# Recognizing a mixed polar and nonpolar surface on ClpS

A surface that intersperses oily side chains with charged ones poses a chemical dilemma: a partner must cover the former without stranding the latter away from water. The ATP-dependent Clp protease adapter protein ClpS presented such a surface, spread over helices and loops, to a 76-residue minibinder. All structures and binding outcomes described here were computed, and none was measured.

Target sequence: MSESITTLPKKSRRLKEEEEQKTKRQPPYNVILLNDDDHTFEYVIFMLQKLFGHPPERGMQMAKEVHTTGRVIVMTTALELAELKRDQIHAFGPDPLIDRCKGSMSATIEPAPI

Starting binder: LKMRDENAADFSKEEKEFALIYLRLVEKLIGKDKKMKKYIKKLRKLVEESGSEELYQEFLKINKEMFYYMMREYGQ

Structure prediction before any mutation:
Amino acid sequence: MSESITTLPKKSRRLKEEEEQKTKRQPPYNVILLNDDDHTFEYVIFMLQKLFGHPPERGMQMAKEVHTTGRVIVMTTALELAELKRDQIHAFGPDPLIDRCKGSMSATIEPAPI
Amino acid sequence: LKMRDENAADFSKEEKEFALIYLRLVEKLIGKDKKMKKYIKKLRKLVEESGSEELYQEFLKINKEMFYYMMREYGQ
């Protein structure tokens, strides 16, 4: 589709308003790491630093929380980035410190809490 | 989550690579802590000199000691 759109004044008011409303009304999403018994605390610390930039002390706190409660919020962000981060967790790979480990940890996303 | 898999008998090739990367990362981020530097140096040596069950078991012991130290100092 060919559009002769330059700066904002030439963009239709309706389209501009829809884009602004989507941005203003899109809720943040939590990226949630789920516990399992096939990954180590070291793995979680390393993965959280690599994927999220969390320093080891934060990664340890998050690992302790997921271990004790079954889940931890590792990031809260816009939907598209949250989906990417969930997929990165699912692709991070097995824990080499555990021979029986065959795959990545699990993660999910959800809208930020009510 | 688990502490390390204590049933393994020795390092795999992939396990060595991960261990060295993890130790380098931790050293960069916590390198000012002298006790952490000592653990990391010893663990790196054990990975690089691996090839026996005795060295592997020593690695597991020291790694667990470092992990508990990290929990005490950085886990709050």

Each mutant was made from the best design so far, the incumbent, and compared with it. Swaps always refer to binder residues, and they were carried forward only when a mutant became the new incumbent.

## The binder's first and third helices and N-terminal loop

Consider first E15M/F67W, which was predicted to hurt binding. It replaced a carboxylate in helix 1 with a nonpolar chain and enlarged an aromatic ring in helix 3. Neither the starting design nor the mutant could be placed reliably on ClpS, so contacts did not explain the loss, and neither swap could be blamed alone.

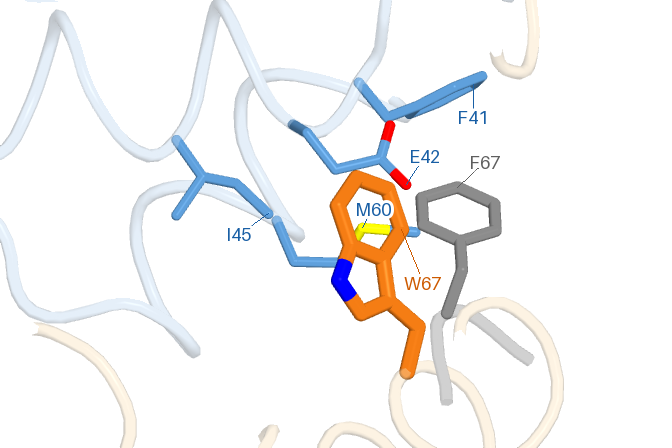
F67W is shown with the old side chain in gray, the new one in orange, and target residues F41, E42, I45 and M60 in blue. In every panel, a dashed line is a polar contact in that particular model; the description keeps to bonds found in a majority of the models.

Swapping in R4Y left the binder with about the same predicted binding as the incumbent. A positive charge in the N-terminal loop gave way to a neutral aromatic ring, but the binding geometry was uncertain with either residue. The starting design stayed.

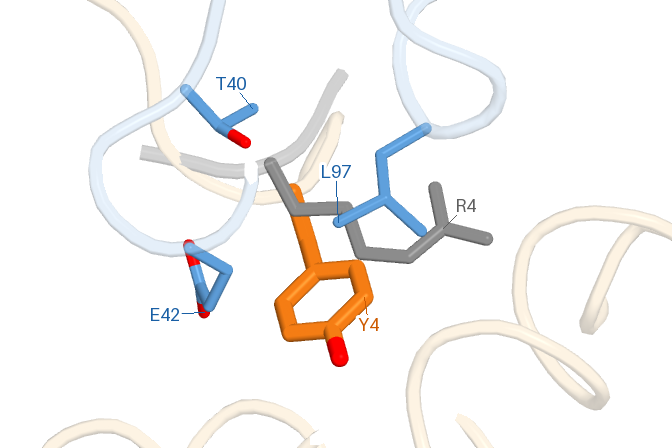
R4Y is shown with target residues T40, E42 and L97.

With D5M/Y74T, the binder was expected to bind less tightly. The loop lost a carboxylate, while helix 3 traded a large ring for a small, β-branched side chain. In the absence of a trustworthy complex, the decline could not be traced to a contact or to either swap.

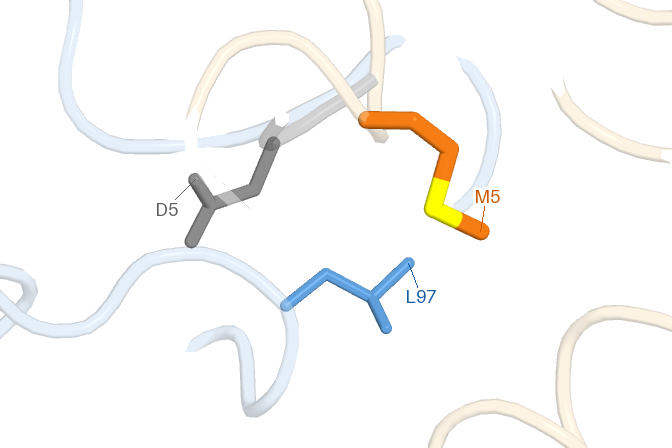
D5M is shown beside target L97, with the old binder laid onto the new pose.

The binder was next altered by F18L, and its modelled grip loosened. Leucine kept this helix 1 position nonpolar but offered less surface than phenylalanine. The flat ring may have mattered, although neither design had a placement firm enough to show why.

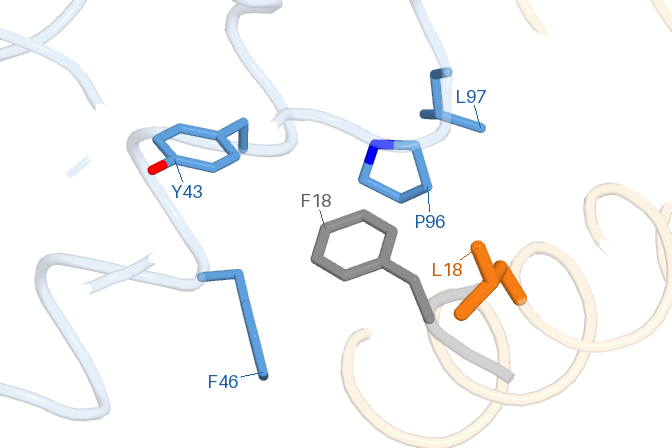
F18L is shown with target residues Y43, F46, P96 and L97.

Relative to the incumbent, L29E probably bound better, according to the prediction. A well-defined complex now appeared, with the binder's E29, in helix 1, resting against target P56. Glutamate may have suited a partly exposed site, laying its methylene groups on the proline while keeping its charge in water, though this contact alone hardly explained the change. The L29E mutant became the incumbent.

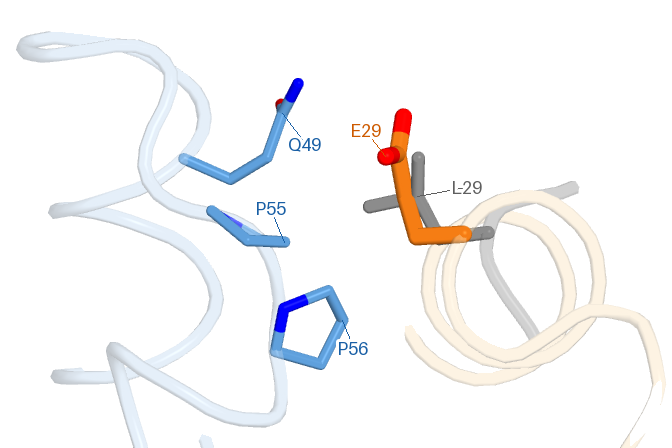
L29E is shown with target residues Q49, P55 and P56.

## Around target L97 and M60

The R4Y change, repeated on this new background, hurt predicted binding. The binder's R4 had lain against target L97, whereas the tyrosine mutant had no dependable placement. The swap may have looked neutral earlier because the starting design had no settled interface to disturb.

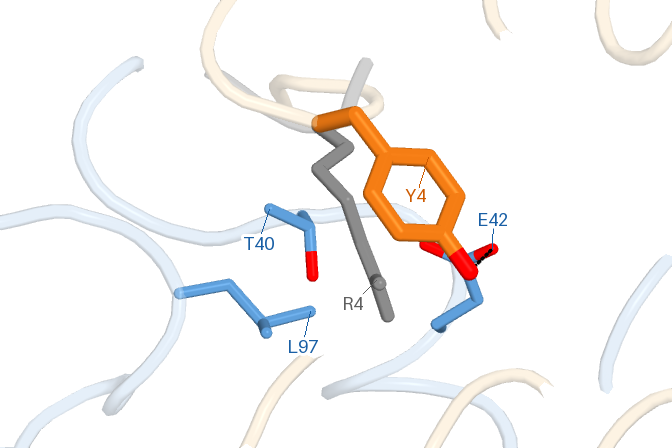
R4Y is shown near target residues T40, E42 and L97.

Consider next M71Q, which was computed to hurt binding greatly. In helix 3, the binder's M71 had nestled against target M60 and K64, and with glutamine the complex became uncertain. The two side chains have similar reach, which suggested that the trouble lay in bringing a polar amide to a largely nonpolar contact.

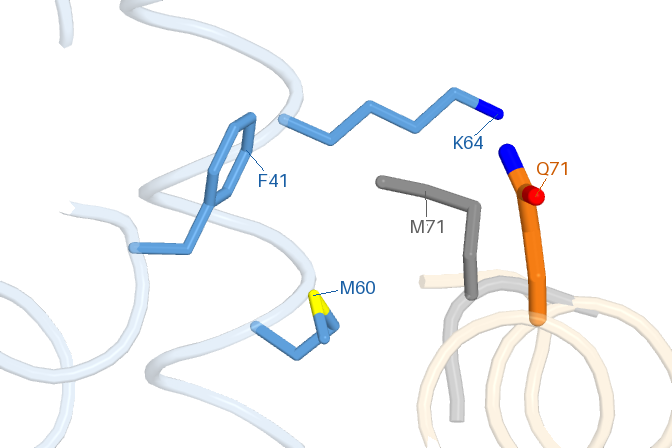
M71Q is shown with target F41, M60 and K64, the mutant being laid onto the earlier design's pose.

Swapping in M70I gave a much weaker binder in the prediction. The binder's M70, also in helix 3, had touched target M60, but the mutant could not be positioned with confidence. Nonpolar character alone was apparently insufficient: isoleucine is shorter and branches next to the backbone, so it may have fitted poorly where methionine could bend.

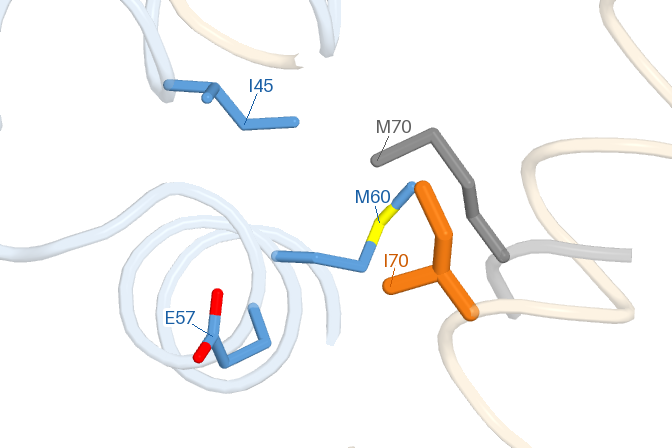
M70I is shown with target residues I45, E57 and M60.

With R4Y/F67M, the binder was expected to bind far less tightly. In the incumbent, R4 had met target L97 and F67 had covered target F41 and M60. No reliable arrangement survived the double swap. Because R4Y had already been harmful by itself, the result did not establish what F67M would do alone.

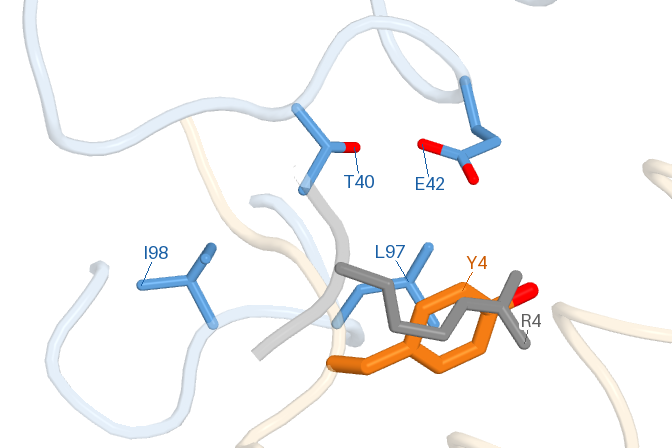
R4Y is shown with target T40, E42, L97 and I98, the mutant being laid onto the earlier design's pose.

## The target's helical face and its margins

When the binder was altered by Y22R, its computed grip loosened sharply. The helix 1 tyrosine had leaned on target E42 and I45, and the arginine mutant lacked a credible bound geometry. Although arginine might in principle have paired with the target's glutamate, the result suggested that a ring against the neighboring isoleucine was worth more.

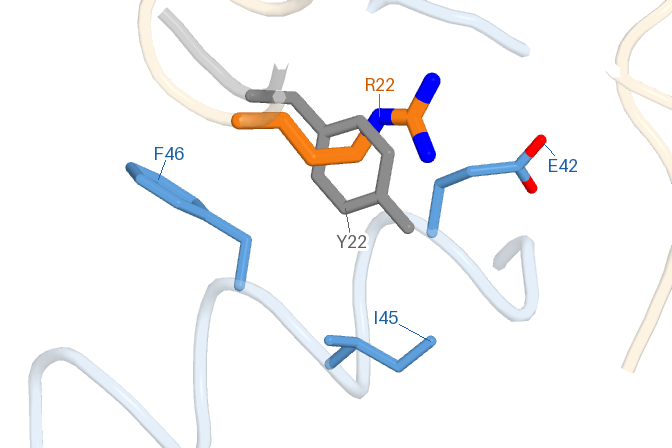
Y22R is shown with target residues E42, I45 and F46.

Relative to the incumbent, Q76V was predicted to bind worse. The binder's C-terminal glutamine had only grazed target Q61 and K64, yet valine left the placement in doubt. An exposed chain end may have preferred a polar residue, but such faint contacts explained little.

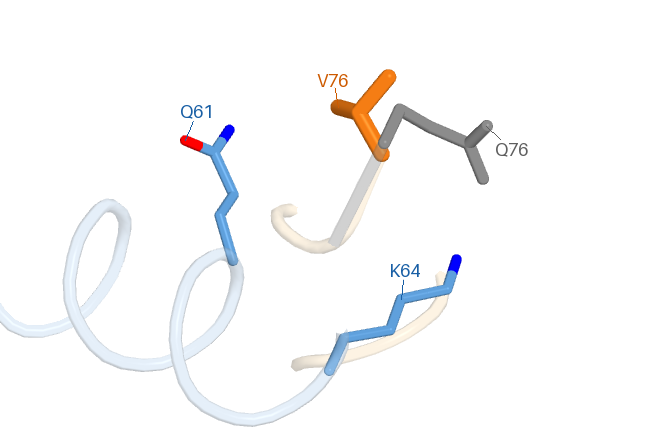
Q76V is shown with target residues Q61 and K64.

The R4L change badly hurt modelled binding. Leucine might have seemed a natural partner for target L97, which the binder's arginine had touched, but no convincing complex formed. Together with the tyrosine results, this suggested that arginine's long, flexible chain or its charge supplied something that neither replacement could.

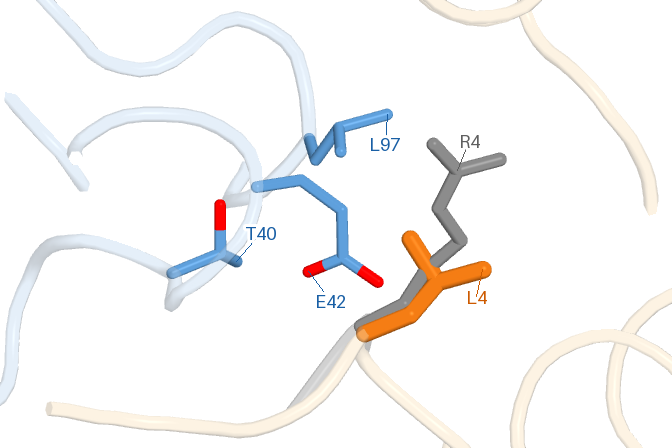
R4L is shown with target residues T40, E42 and L97.

Consider now I30M, which was predicted to help binding greatly. Both the old and the new helix 1 side chain lay against target P56 and E57, so a change of partners did not account for the gain. Unbranched methionine may have followed that surface more closely, and it generally sits more comfortably in a helix. The new incumbent carried L29E/I30M.

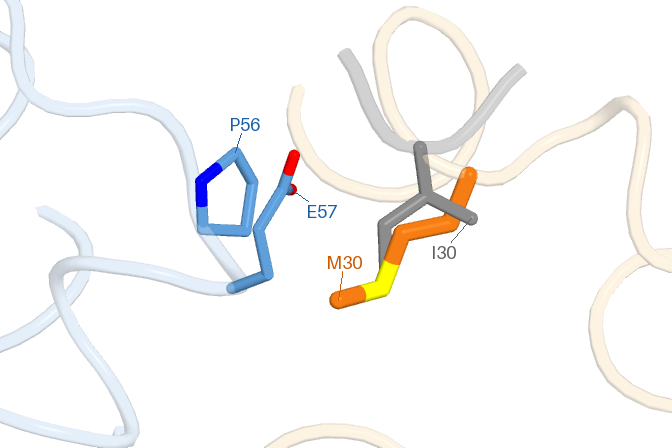
I30M is shown with target residues P56 and E57.

## The target loop from L97 to R100

Swapping in D5V left a far weaker binder, as computed. The binder's D5 had formed a main-chain hydrogen bond with the backbone of target L97 and rested on target I98. It had also hydrogen-bonded to the backbone of target D99 and made a salt bridge with target R100, which apparently outweighed the nearby negative charge of D99. Valine could offer none of the polar side-chain interactions, a plausible reason why the complex lost its definition.

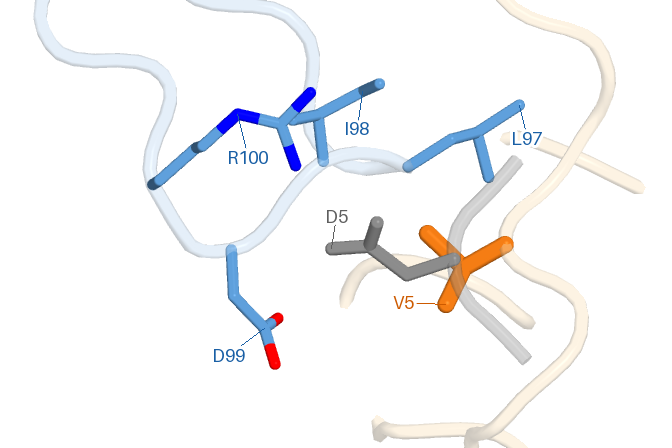
D5V is shown with target residues L97, I98, D99 and R100.

## Helix against helix, from target F41 to K64

With E29I/G75Y, the binder was expected to bind much less tightly. Its E29 had contacted target P56, and its G75, in the C-terminal loop, had brushed target M60, Q61 and K64. The mutant's position was unresolved. Isoleucine returned position 29 to the nonpolar character of the starting design, while tyrosine may have crowded or stiffened the tail, but their effects could not be separated.

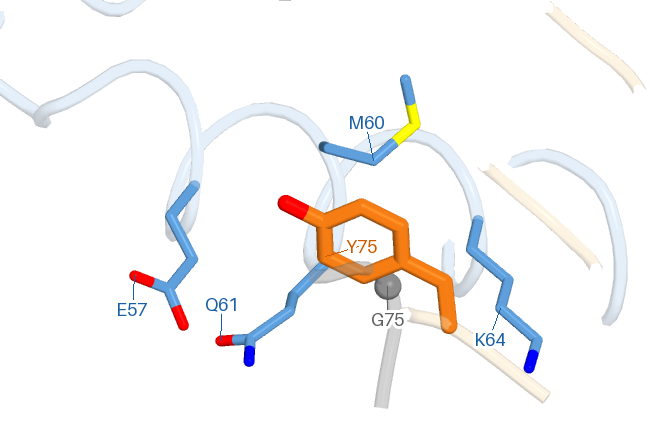
G75Y is shown with target residues E57, M60, Q61 and K64.

The binder was then altered by I21E/F67M, and its predicted grip tightened. In helix 1, E21 lay against target F46 as isoleucine had, perhaps with its charge turned toward water. In helix 3, M67 kept phenylalanine's contact with target F41 but met target E42 in place of M60. Neither swap could take the credit alone, although methionine at 67, earlier part of a poor pair with R4Y, was evidently acceptable here. Both swaps joined the incumbent.

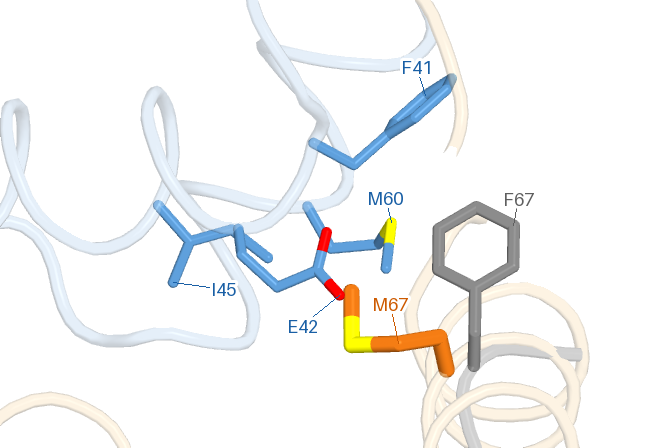
F67M is shown with target residues F41, E42, I45 and M60.

Relative to that incumbent, M70S probably bound worse, by the prediction. Serine still touched target M60, but presumably covered less of it than methionine had. Elsewhere, the binder's M30 gained contact with target M60, its E29 came close to the like-charged target E57, and its G75 lost a backbone hydrogen bond to target K64. Shrinking one side chain thus seemed to shift the surrounding interface, and the swap was not kept.

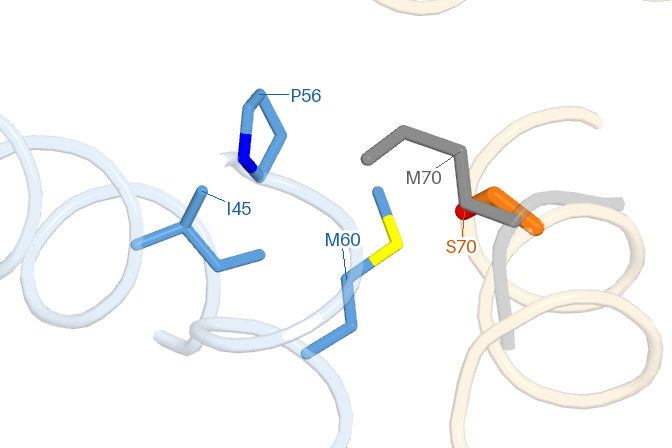
M70S is shown with target residues I45, P56 and M60.

## The interface as a whole

The best design of the series carried I21E/L29E/I30M/F67M. It was predicted to bind far better than the starting design, through a confidently modelled interface.

Final binder: LKMRDENAADFSKEEKEFALEYLRLVEKEMGKDKKMKKYIKKLRKLVEESGSEELYQEFLKINKEMMYYMMREYGQ

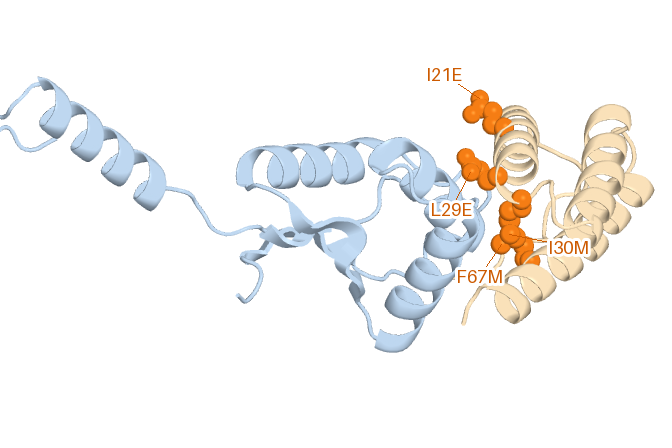
The whole final complex is shown with the target in pale blue, the binder in pale orange, and the side chains that differ from the start as orange spheres.

Along the target's loops, the predictions favored a binder N terminus that combined backbone pairing with specific side chains. The binder's L1 sat among target H39, F41, V44, A63, V66 and H67, while the main chains of its L1 and K2 bonded to target D36 and H39, respectively. Neither position was varied. Arginine was preferred at binder position 4, against target L97, and aspartate at position 5, where it reached target R100 and the backbone of D99.

On binder helix 1, the predictions favored aromatic rings at position 18, against target E42, F46, P96 and L97, and at position 22, against target E42 and I45. The binder's L25 spanned target F46, Q49 and P56, and glutamate was accommodated at position 21. Beside target P56, glutamate served best at binder position 29 and methionine at 30.

On binder helix 3, they favored methionines at 70 and 71 over target M60, with another accepted at 67 against target F41. Hydrogen bonds bordered this patch, from the binder's N63 to target E42 and from the backbones of its Y74 and G75 to target Q61 and K64.

The predictions argued against small, polar or β-branched replacements for the methionines at 70 and 71, against removing the rings at 18 and 22, and against hydrophobic substitutes at 4, 5 and 76. What they favored on ClpS was flexible nonpolar chains and aromatic rings over its helices, with charged and polar residues retained around them.